Side-chain replacements in a minibinder against a PemK/MazF family toxin

The target was a type II toxin-antitoxin system PemK/MazF family toxin from Thomasclavelia.

Target sequence: MSYVGKIYPSVLQFYDVKTKSQRNKSRPVLIIAEPIGKDTEYTVLPVSTLLNRRFYDPRYDVQIKVENFDKLRLTKDCFIRSHKQTTVYKANIDFNKLIGDLKNDYPDCFYDILDKLEKFNGEIQACAKR

Starting binder sequence: VSENFEKIAESFRQILEILKRKGVNVELPEPPTPEVFAGKSKEELVELGVYLLGKIASANPDGYSEDDPDFQEANDLLVKIQQAYDKEQQ

In silico complex, binder last:
């Protein structure tokens, strides 16, 4: 069974310059690619709450209002950041806690996210080629 | 076994107490003792810490950690584990 299009909790790691140490945060992630070959990393898009609207980007952020997405186990309005793809190790994803299946239950939303991701990646490539 | 690995073991025990307080049962393959941790790499200690943080986060309904003081406490303990390990290597 493919995990693509499903949302799970994941620990995301970052380096904290102040403490000179790895720190962590946890949030839902939308899986958009499984590992290829010997890779052990999934490609994901982060799910973020609307509490920090200063960073909301209407070009690439796709809003999820919980009142319209009752099949998702989300308790807060949020947005999926189509331009913030990252990779996470399999071990950091809690595959036992399915939050939702966006691809199958909300396909228009899922494919809108993929269209925005494609647009963003195209803009990056155009910038690099100049 | 050095004082730094005593600090590492104590910090892991405190993370396990957070899990117990949240009602999450976690069974470690080895006891959380200074002797066990002295035999591990920094990467292995961090991997264990991240695993335990993931278990704390999974007790939350949607997996967010930003407003969870238990997750933040465990995160601070994992920083202490890393710093104690780094001091041991000096």
């Amino acid at each position: 069974m493919s995990y693509v299009g499903k949302i799970y909790p994941s620990v995301l790691q970052f380096y904290d310059v102040k403490t000179k140490s790895q720190r962590n945060k946890s949030r839902p992630v939308l899986i958009i690619a499984e590992p290829i070959g010997k890779d052990t990393e999934y490609t994901v898009l982060p799910v973020s709450t609307l509490l920090n609207r200063r960073f909301y980007d209407p070009r690439y952020d796709v809003q999820i209002k919980v009142e319209n997405f009752d099949k998702l186990r989300l308790t807060k309005d949020c947005f999926i950041r189509s331009h913030k793809q990252t990779t996470v190790y399999k071990a950091n994803i809690d595959f036992n806690k399915l939050i939702g299946d966006l691809k199958n239950d909300y396909p228009d939303c899922f494919y809108d996210i993929l269209d925005k991701l494609e647009k963003f990646n195209g803009e990056i490539q155009a910038c690099a080629k100049r | 076994v050095s004082e730094n690995f005593e600090k590492i073991a104590e910090s892991f025990r405190q993370i396990l107490e957070i899990l117990k307080r949240k009602g999450v049962n976690v069974e470690l393959p080895e006891p959380p003792t200074p002797e066990v941790f002295a035999g591990k790499s920094k990467e292995e200690l961090v991997e264990l810490g991240v695993y335990l943080l993931g278990k704390i986060a999974s007790a939350n309904p949607d997996g967010y950690s930003e407003d969870d003081p238990d997750f933040q406490e465990a995160n601070d303990l994992l920083v202490k584990i890393q710093q104690a390990y780094d001091k041991e290597q000096q």

All structures and outcomes described here were computed predictions, and none was measured experimentally.

1. The first candidate paired A57L in binder helix 3 with Q82G in helix 4, and was expected to hurt binding severely. A57 had only grazed target S26 and K97, while Q82 had rested against target S21 and Q22 and hydrogen-bonded to the Q22 backbone. The candidate could not be placed reliably on the target. Crowding by leucine or a helix loosened by glycine might have been responsible, and the starting design remained the current lead.

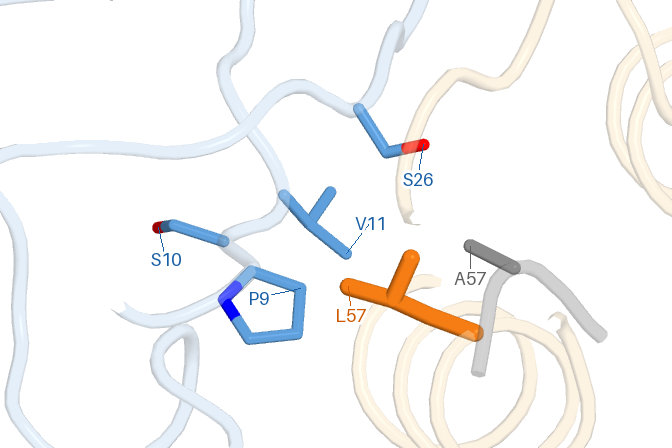
A57L near target P9, S10, V11 and S26, with the old side chain gray, the new one orange and target residues blue. Here and below, any dashes link polar atoms that lie close in one sampled model; a bond that most other predictions lack is treated as absent in the text.

2. P61I in the binder's loop, with F71A in helix 4, was also expected to hurt greatly. P61 had made only glancing contact with target R73, T75 and K97, whereas F71 had lain across target N24, K25 and S26. No dependable binding arrangement emerged. Losing either the aromatic surface or proline's restraint on the loop could explain this.

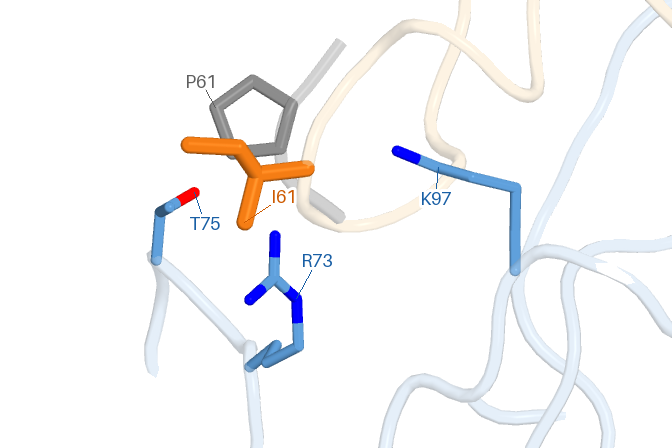
P61I near target R73, T75 and K97.

3. Alone, D76Q in helix 4 was expected to hurt. The aspartate had formed a salt bridge with target R23, which neutral glutamine cannot do. The binder's placement became uncertain, suggesting that negative charge here helped to anchor it.

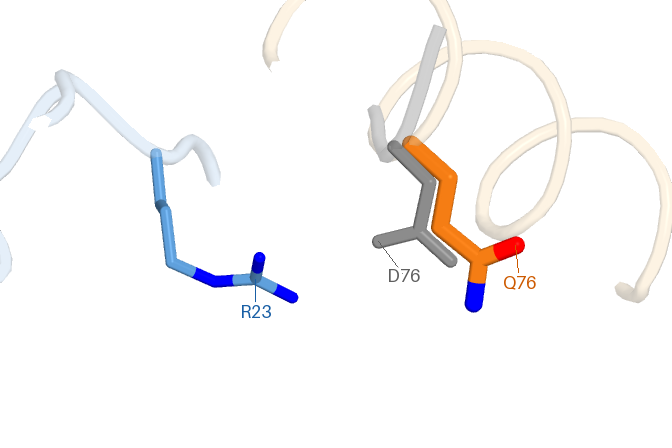
D76Q near target R23.

4. For L53E in helix 3 with N75R in helix 4, the expectation was substantial harm. Both original residues had touched target N24, with N75 also hydrogen-bonding to it and contacting target R23. The candidate had no trustworthy bound structure. Arginine might have been repelled by R23, although the glutamate could also have disrupted nonpolar packing.

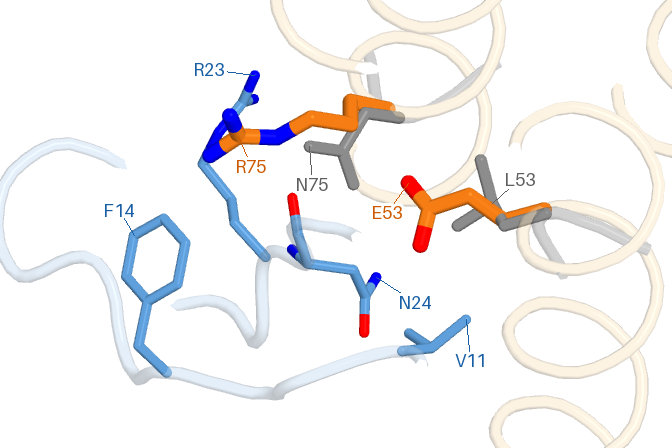
N75R and L53E, laid onto the earlier design's pose, near target V11, F14, R23 and N24.

5. The single replacement N75D was expected to help greatly. Aspartate kept asparagine's hydrogen bonds to the side chain and backbone of target N24 and turned the contact with target R23 into a salt bridge. Binder D62 and S65 also gained contacts with target T75 and K25, respectively. Complementary charge without added bulk probably explained the gain, and this candidate became the current lead.

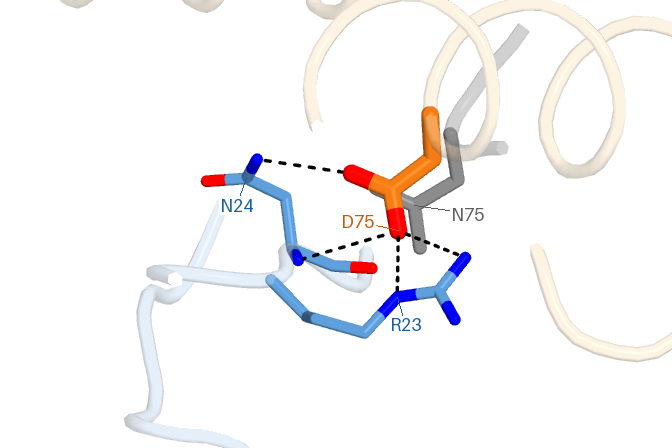
N75D near target R23 and N24.

6. Together, E66I in the loop and V79L in helix 4 were expected neither to help nor to hurt. Position 66 exchanged its salt bridge with target R27 for packing against target P28, T49 and C78 and a backbone hydrogen bond to target K76. L79 still met target T19 and R23 but no longer S21. The binder shifted, with gains and losses that apparently balanced, and the current lead was kept.

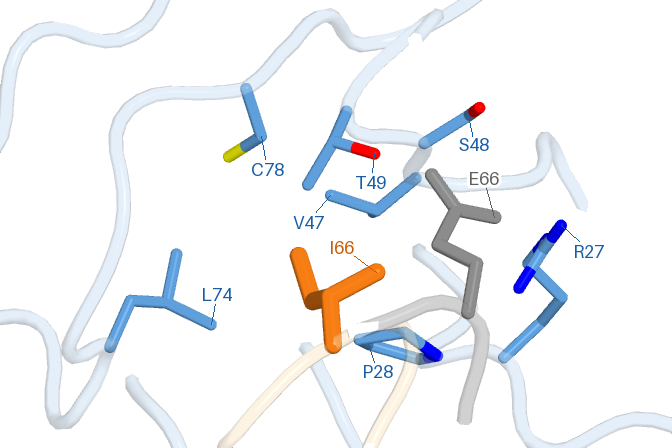
E66I, with the old binder laid onto the new pose, near target R27, P28, T49 and C78.

7. Little change in binding was expected from Q72R and Q82N, both in helix 4. Position 72 only brushed target R23 before and after, while the shorter N82 lost hold of target S21 and Q22. Binder K55 gained a salt bridge with target D94, as binder D67 lost its bridge to target K76. The Q82 contacts thus seemed dispensable in this setting, but neither replacement was retained.

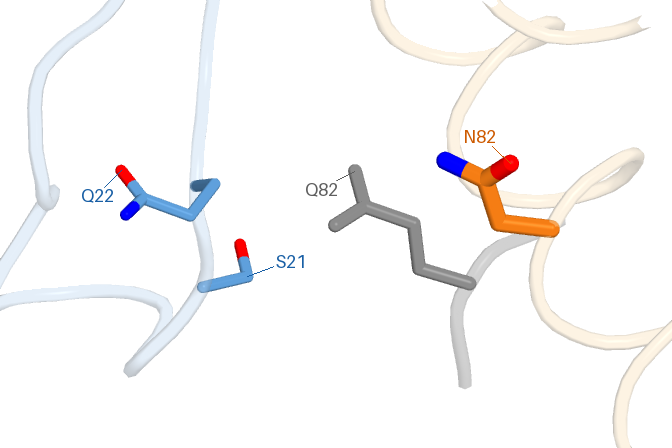
Q82N near target S21 and Q22.

8. The loop replacement S65H, combined with F71Y, was expected to hurt badly. S65 had hydrogen-bonded to the backbone of target S26, and F71 had covered target N24 through S26. With both enlarged, the complex could not be modelled with confidence. This stretch may have lacked room for the imidazole, the added hydroxyl, or both.

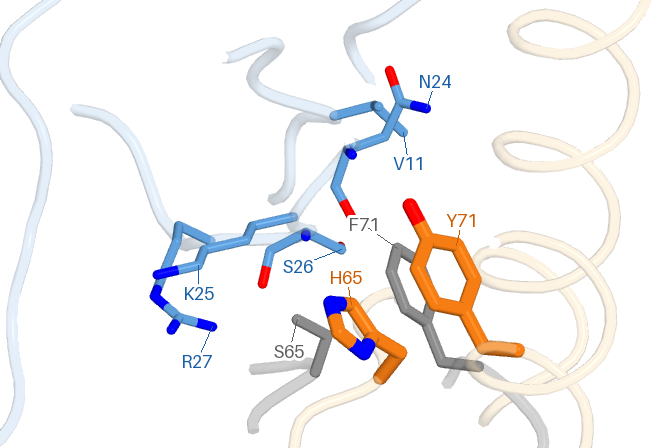
S65H and F71Y near target V11, N24, K25, S26 and R27.

9. Two loop replacements, D62N and E66K, were expected to help. N62 preserved aspartate's contact with target L74 and hydrogen bonds to target T75, and added a bond to the backbone of target R73, plausibly because an amide can donate to a carbonyl. K66 gave up the salt bridge with target R27 and merely skimmed target T49, and binder G63 lost its backbone bond to R27. Their contributions could not be separated, and both entered the current lead.

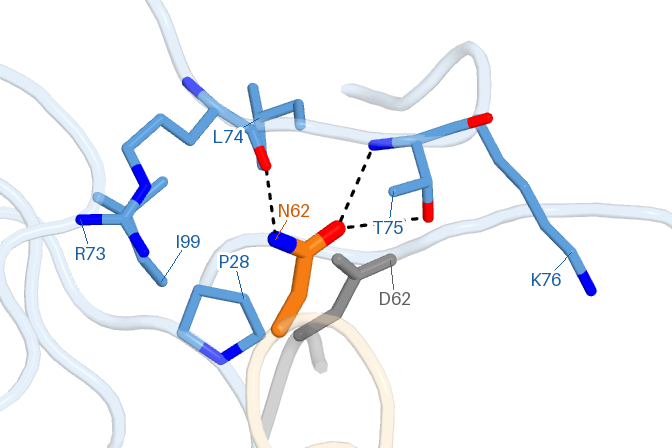
D62N near target R73, L74, T75 and I99.

10. Binding was expected to benefit from V24I, in an earlier binder loop, together with I56L in helix 3. Neither position consistently touched the target before or after, although binder N62 gained contact with target I99. The contacts did not readily explain the improvement, which may have come from packing within the binder. Both replacements were carried into the current lead.

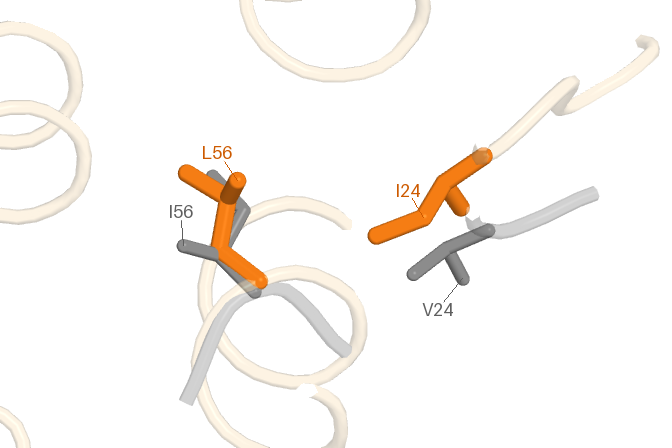
V24I and I56L, with no target residue close enough to be drawn.

11. L78M and Q82L in helix 4 were expected to hurt considerably. Position 78 lost its faint contact with target N24, and leucine kept none of Q82's interactions with target S21 and Q22. Binder V79 and Q83 also let go of target T19. Because candidate 7 had tolerated losing the Q82 contacts, that loss alone was an unlikely explanation, and a wider loosening of this helix from the target seemed possible.

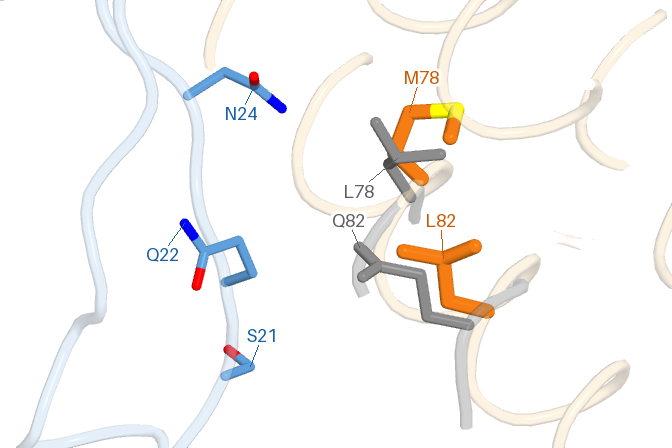
Q82L and L78M near target S21, Q22 and N24.

12. On its own, S65D in the loop was expected to hurt severely. Aspartate gained a salt bridge with target R27 and kept the backbone pairing with target S26, but lost serine's side-chain bond to the S26 backbone. Binder contacts with target V11 and T19 also disappeared. The small hydroxyl, which can donate a hydrogen bond, apparently mattered more here than complementary charge.

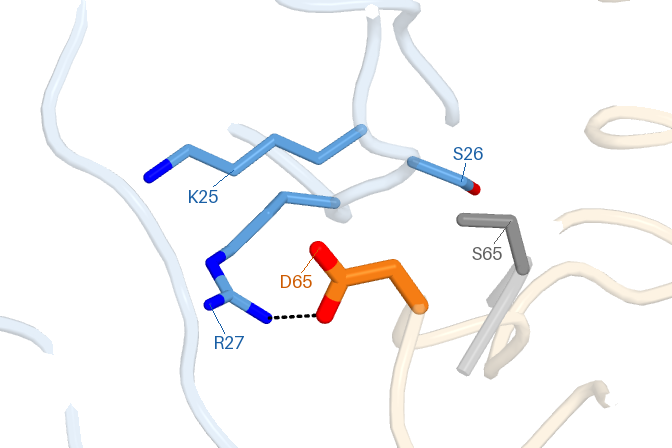
S65D near target K25, S26 and R27.

13. The candidate bearing F5Q in helix 1 and D67K in the loop was expected to hurt. Neither position had a lasting target contact, in the current lead or afterwards, so the interface offered no direct explanation. A weakened binder core or added positive charge near a basic target surface might have contributed.

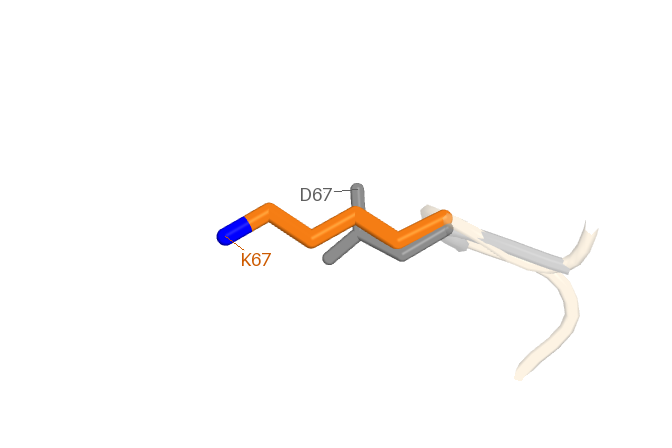
D67K, with no target residue close enough to be drawn.

14. Marked harm was expected from the loop replacements N62E and Y64R. E62 still bonded to target T75 but lost asparagine's contacts with target R73 and I99. Y64 had lain against target R27, P28 and T49, whereas arginine kept only T49 and came close to the like charge of target K76. Lost ring packing and repulsion were plausible causes, though the glutamate may have shared the blame.

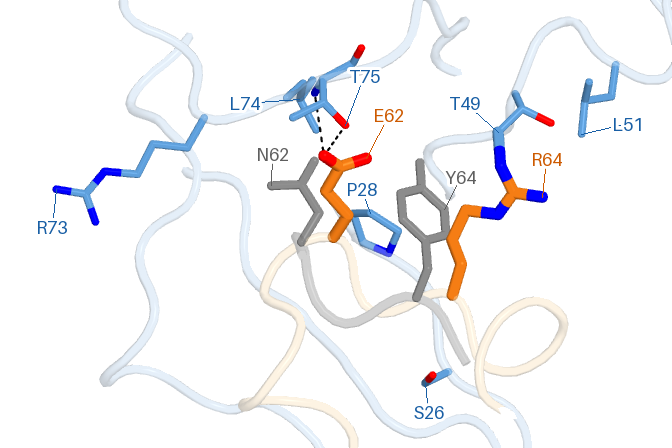
N62E and Y64R near target P28, T49, R73, L74 and T75.

15. V36T in helix 2 and E47Q in helix 3 were expected to leave binding essentially unchanged. Both positions stayed clear of the target, consistent with tolerance of these similarly sized replacements. The current lead stood.

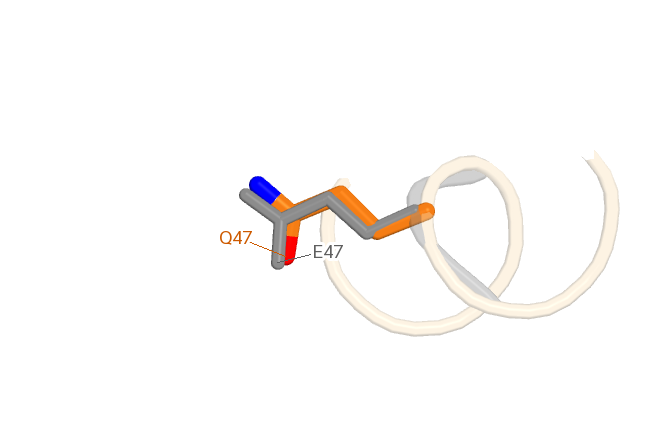
E47Q, with no target residue close enough to be drawn.

16. Combining G63A in the loop with V79A in helix 4 was expected to hurt. A63 kept glycine's backbone bond to target S26 and added contacts with target P9, R27 and P28, but neighbouring binder N62 lost target R73, L74 and I99. A79 retained target R23 while losing T19 and S21. Either a displaced loop or thinner helix packing could have outweighed the gains.

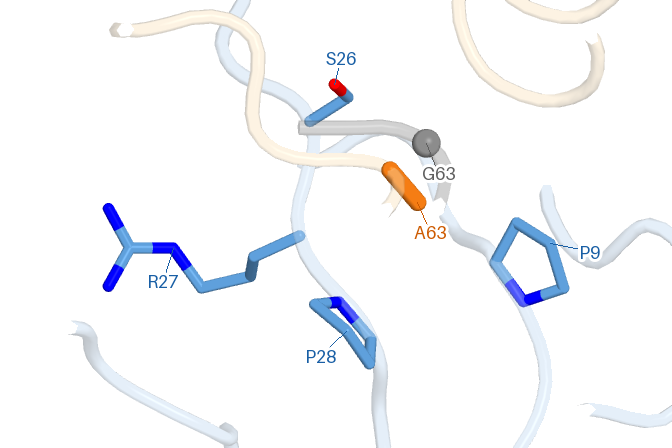
G63A near target P9, S26, R27 and P28.

17. The adjacent loop replacements N62D and G63E were expected to hurt heavily. Like glutamate before it, D62 lacked asparagine's contacts with target R73 and I99. E63 formed a salt bridge with target K76 but lost glycine's backbone bond to target S26. The new charge pair apparently did not compensate for the disturbed hydrogen bonding, and the current lead was unchanged.

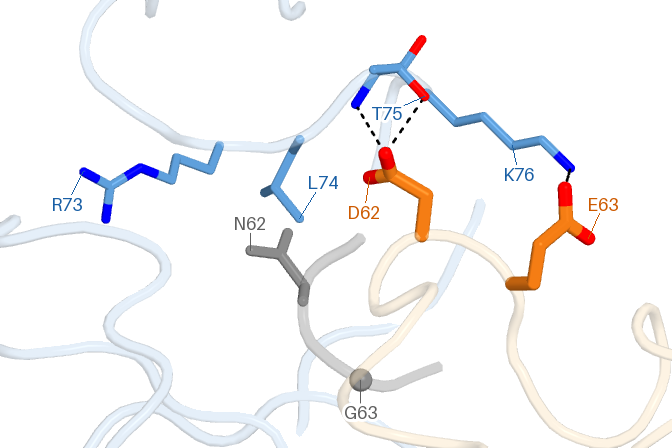
N62D and G63E, with the old binder laid onto the new pose, near target R73, L74, T75 and K76.

The best design overall was candidate 10, carrying V24I, I56L, D62N, E66K and N75D. Its interface was modelled with confidence, and it was predicted to bind far better than the starting design.

Final binder sequence: VSENFEKIAESFRQILEILKRKGINVELPEPPTPEVFAGKSKEELVELGVYLLGKLASANPNGYSKDDPDFQEADDLLVKIQQAYDKEQQ

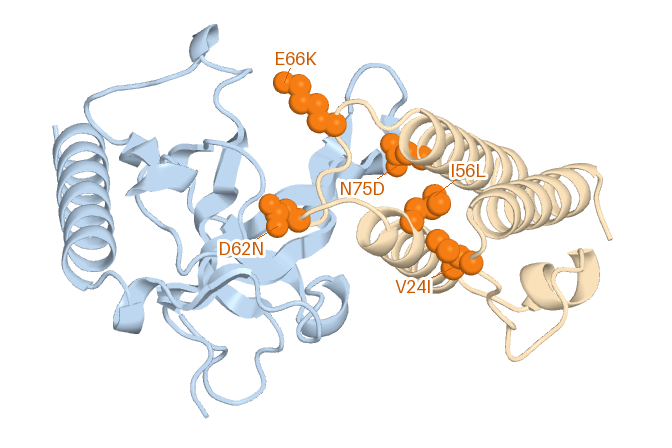
The whole final complex, with the target pale blue, the binder pale orange and side chains that differ from the start shown as orange spheres.

The predictions favoured a binder that gripped target R23 through R27 with helix 4 and the preceding loop. The clearest preferences, each tested alone, were for aspartates at binder 75 and 76 facing target R23, and for serine over aspartate at binder 65 against the target S26 backbone. Paired replacements gave weaker support for asparagine at binder 62 beside target R73 through T75, glycine at 63, tyrosine at 64 over target P28 and T49, and phenylalanine at 71 across target N24 through S26. Binder V50, L53, S58, V79, Q82 and Q83 supplied further contacts, while position 66 accepted varied side chains and, as lysine, hydrogen-bonded to target N52 in the final model.

The predictions argued against removing negative charge near target R23, enlarging binder 63 or 65, or placing arginine at binder 64 or 75. Although this target surface was basic, acidic side chains were not favoured everywhere on it: a new salt bridge paid off where the existing hydrogen bonds survived, and not where those to the target backbone were sacrificed.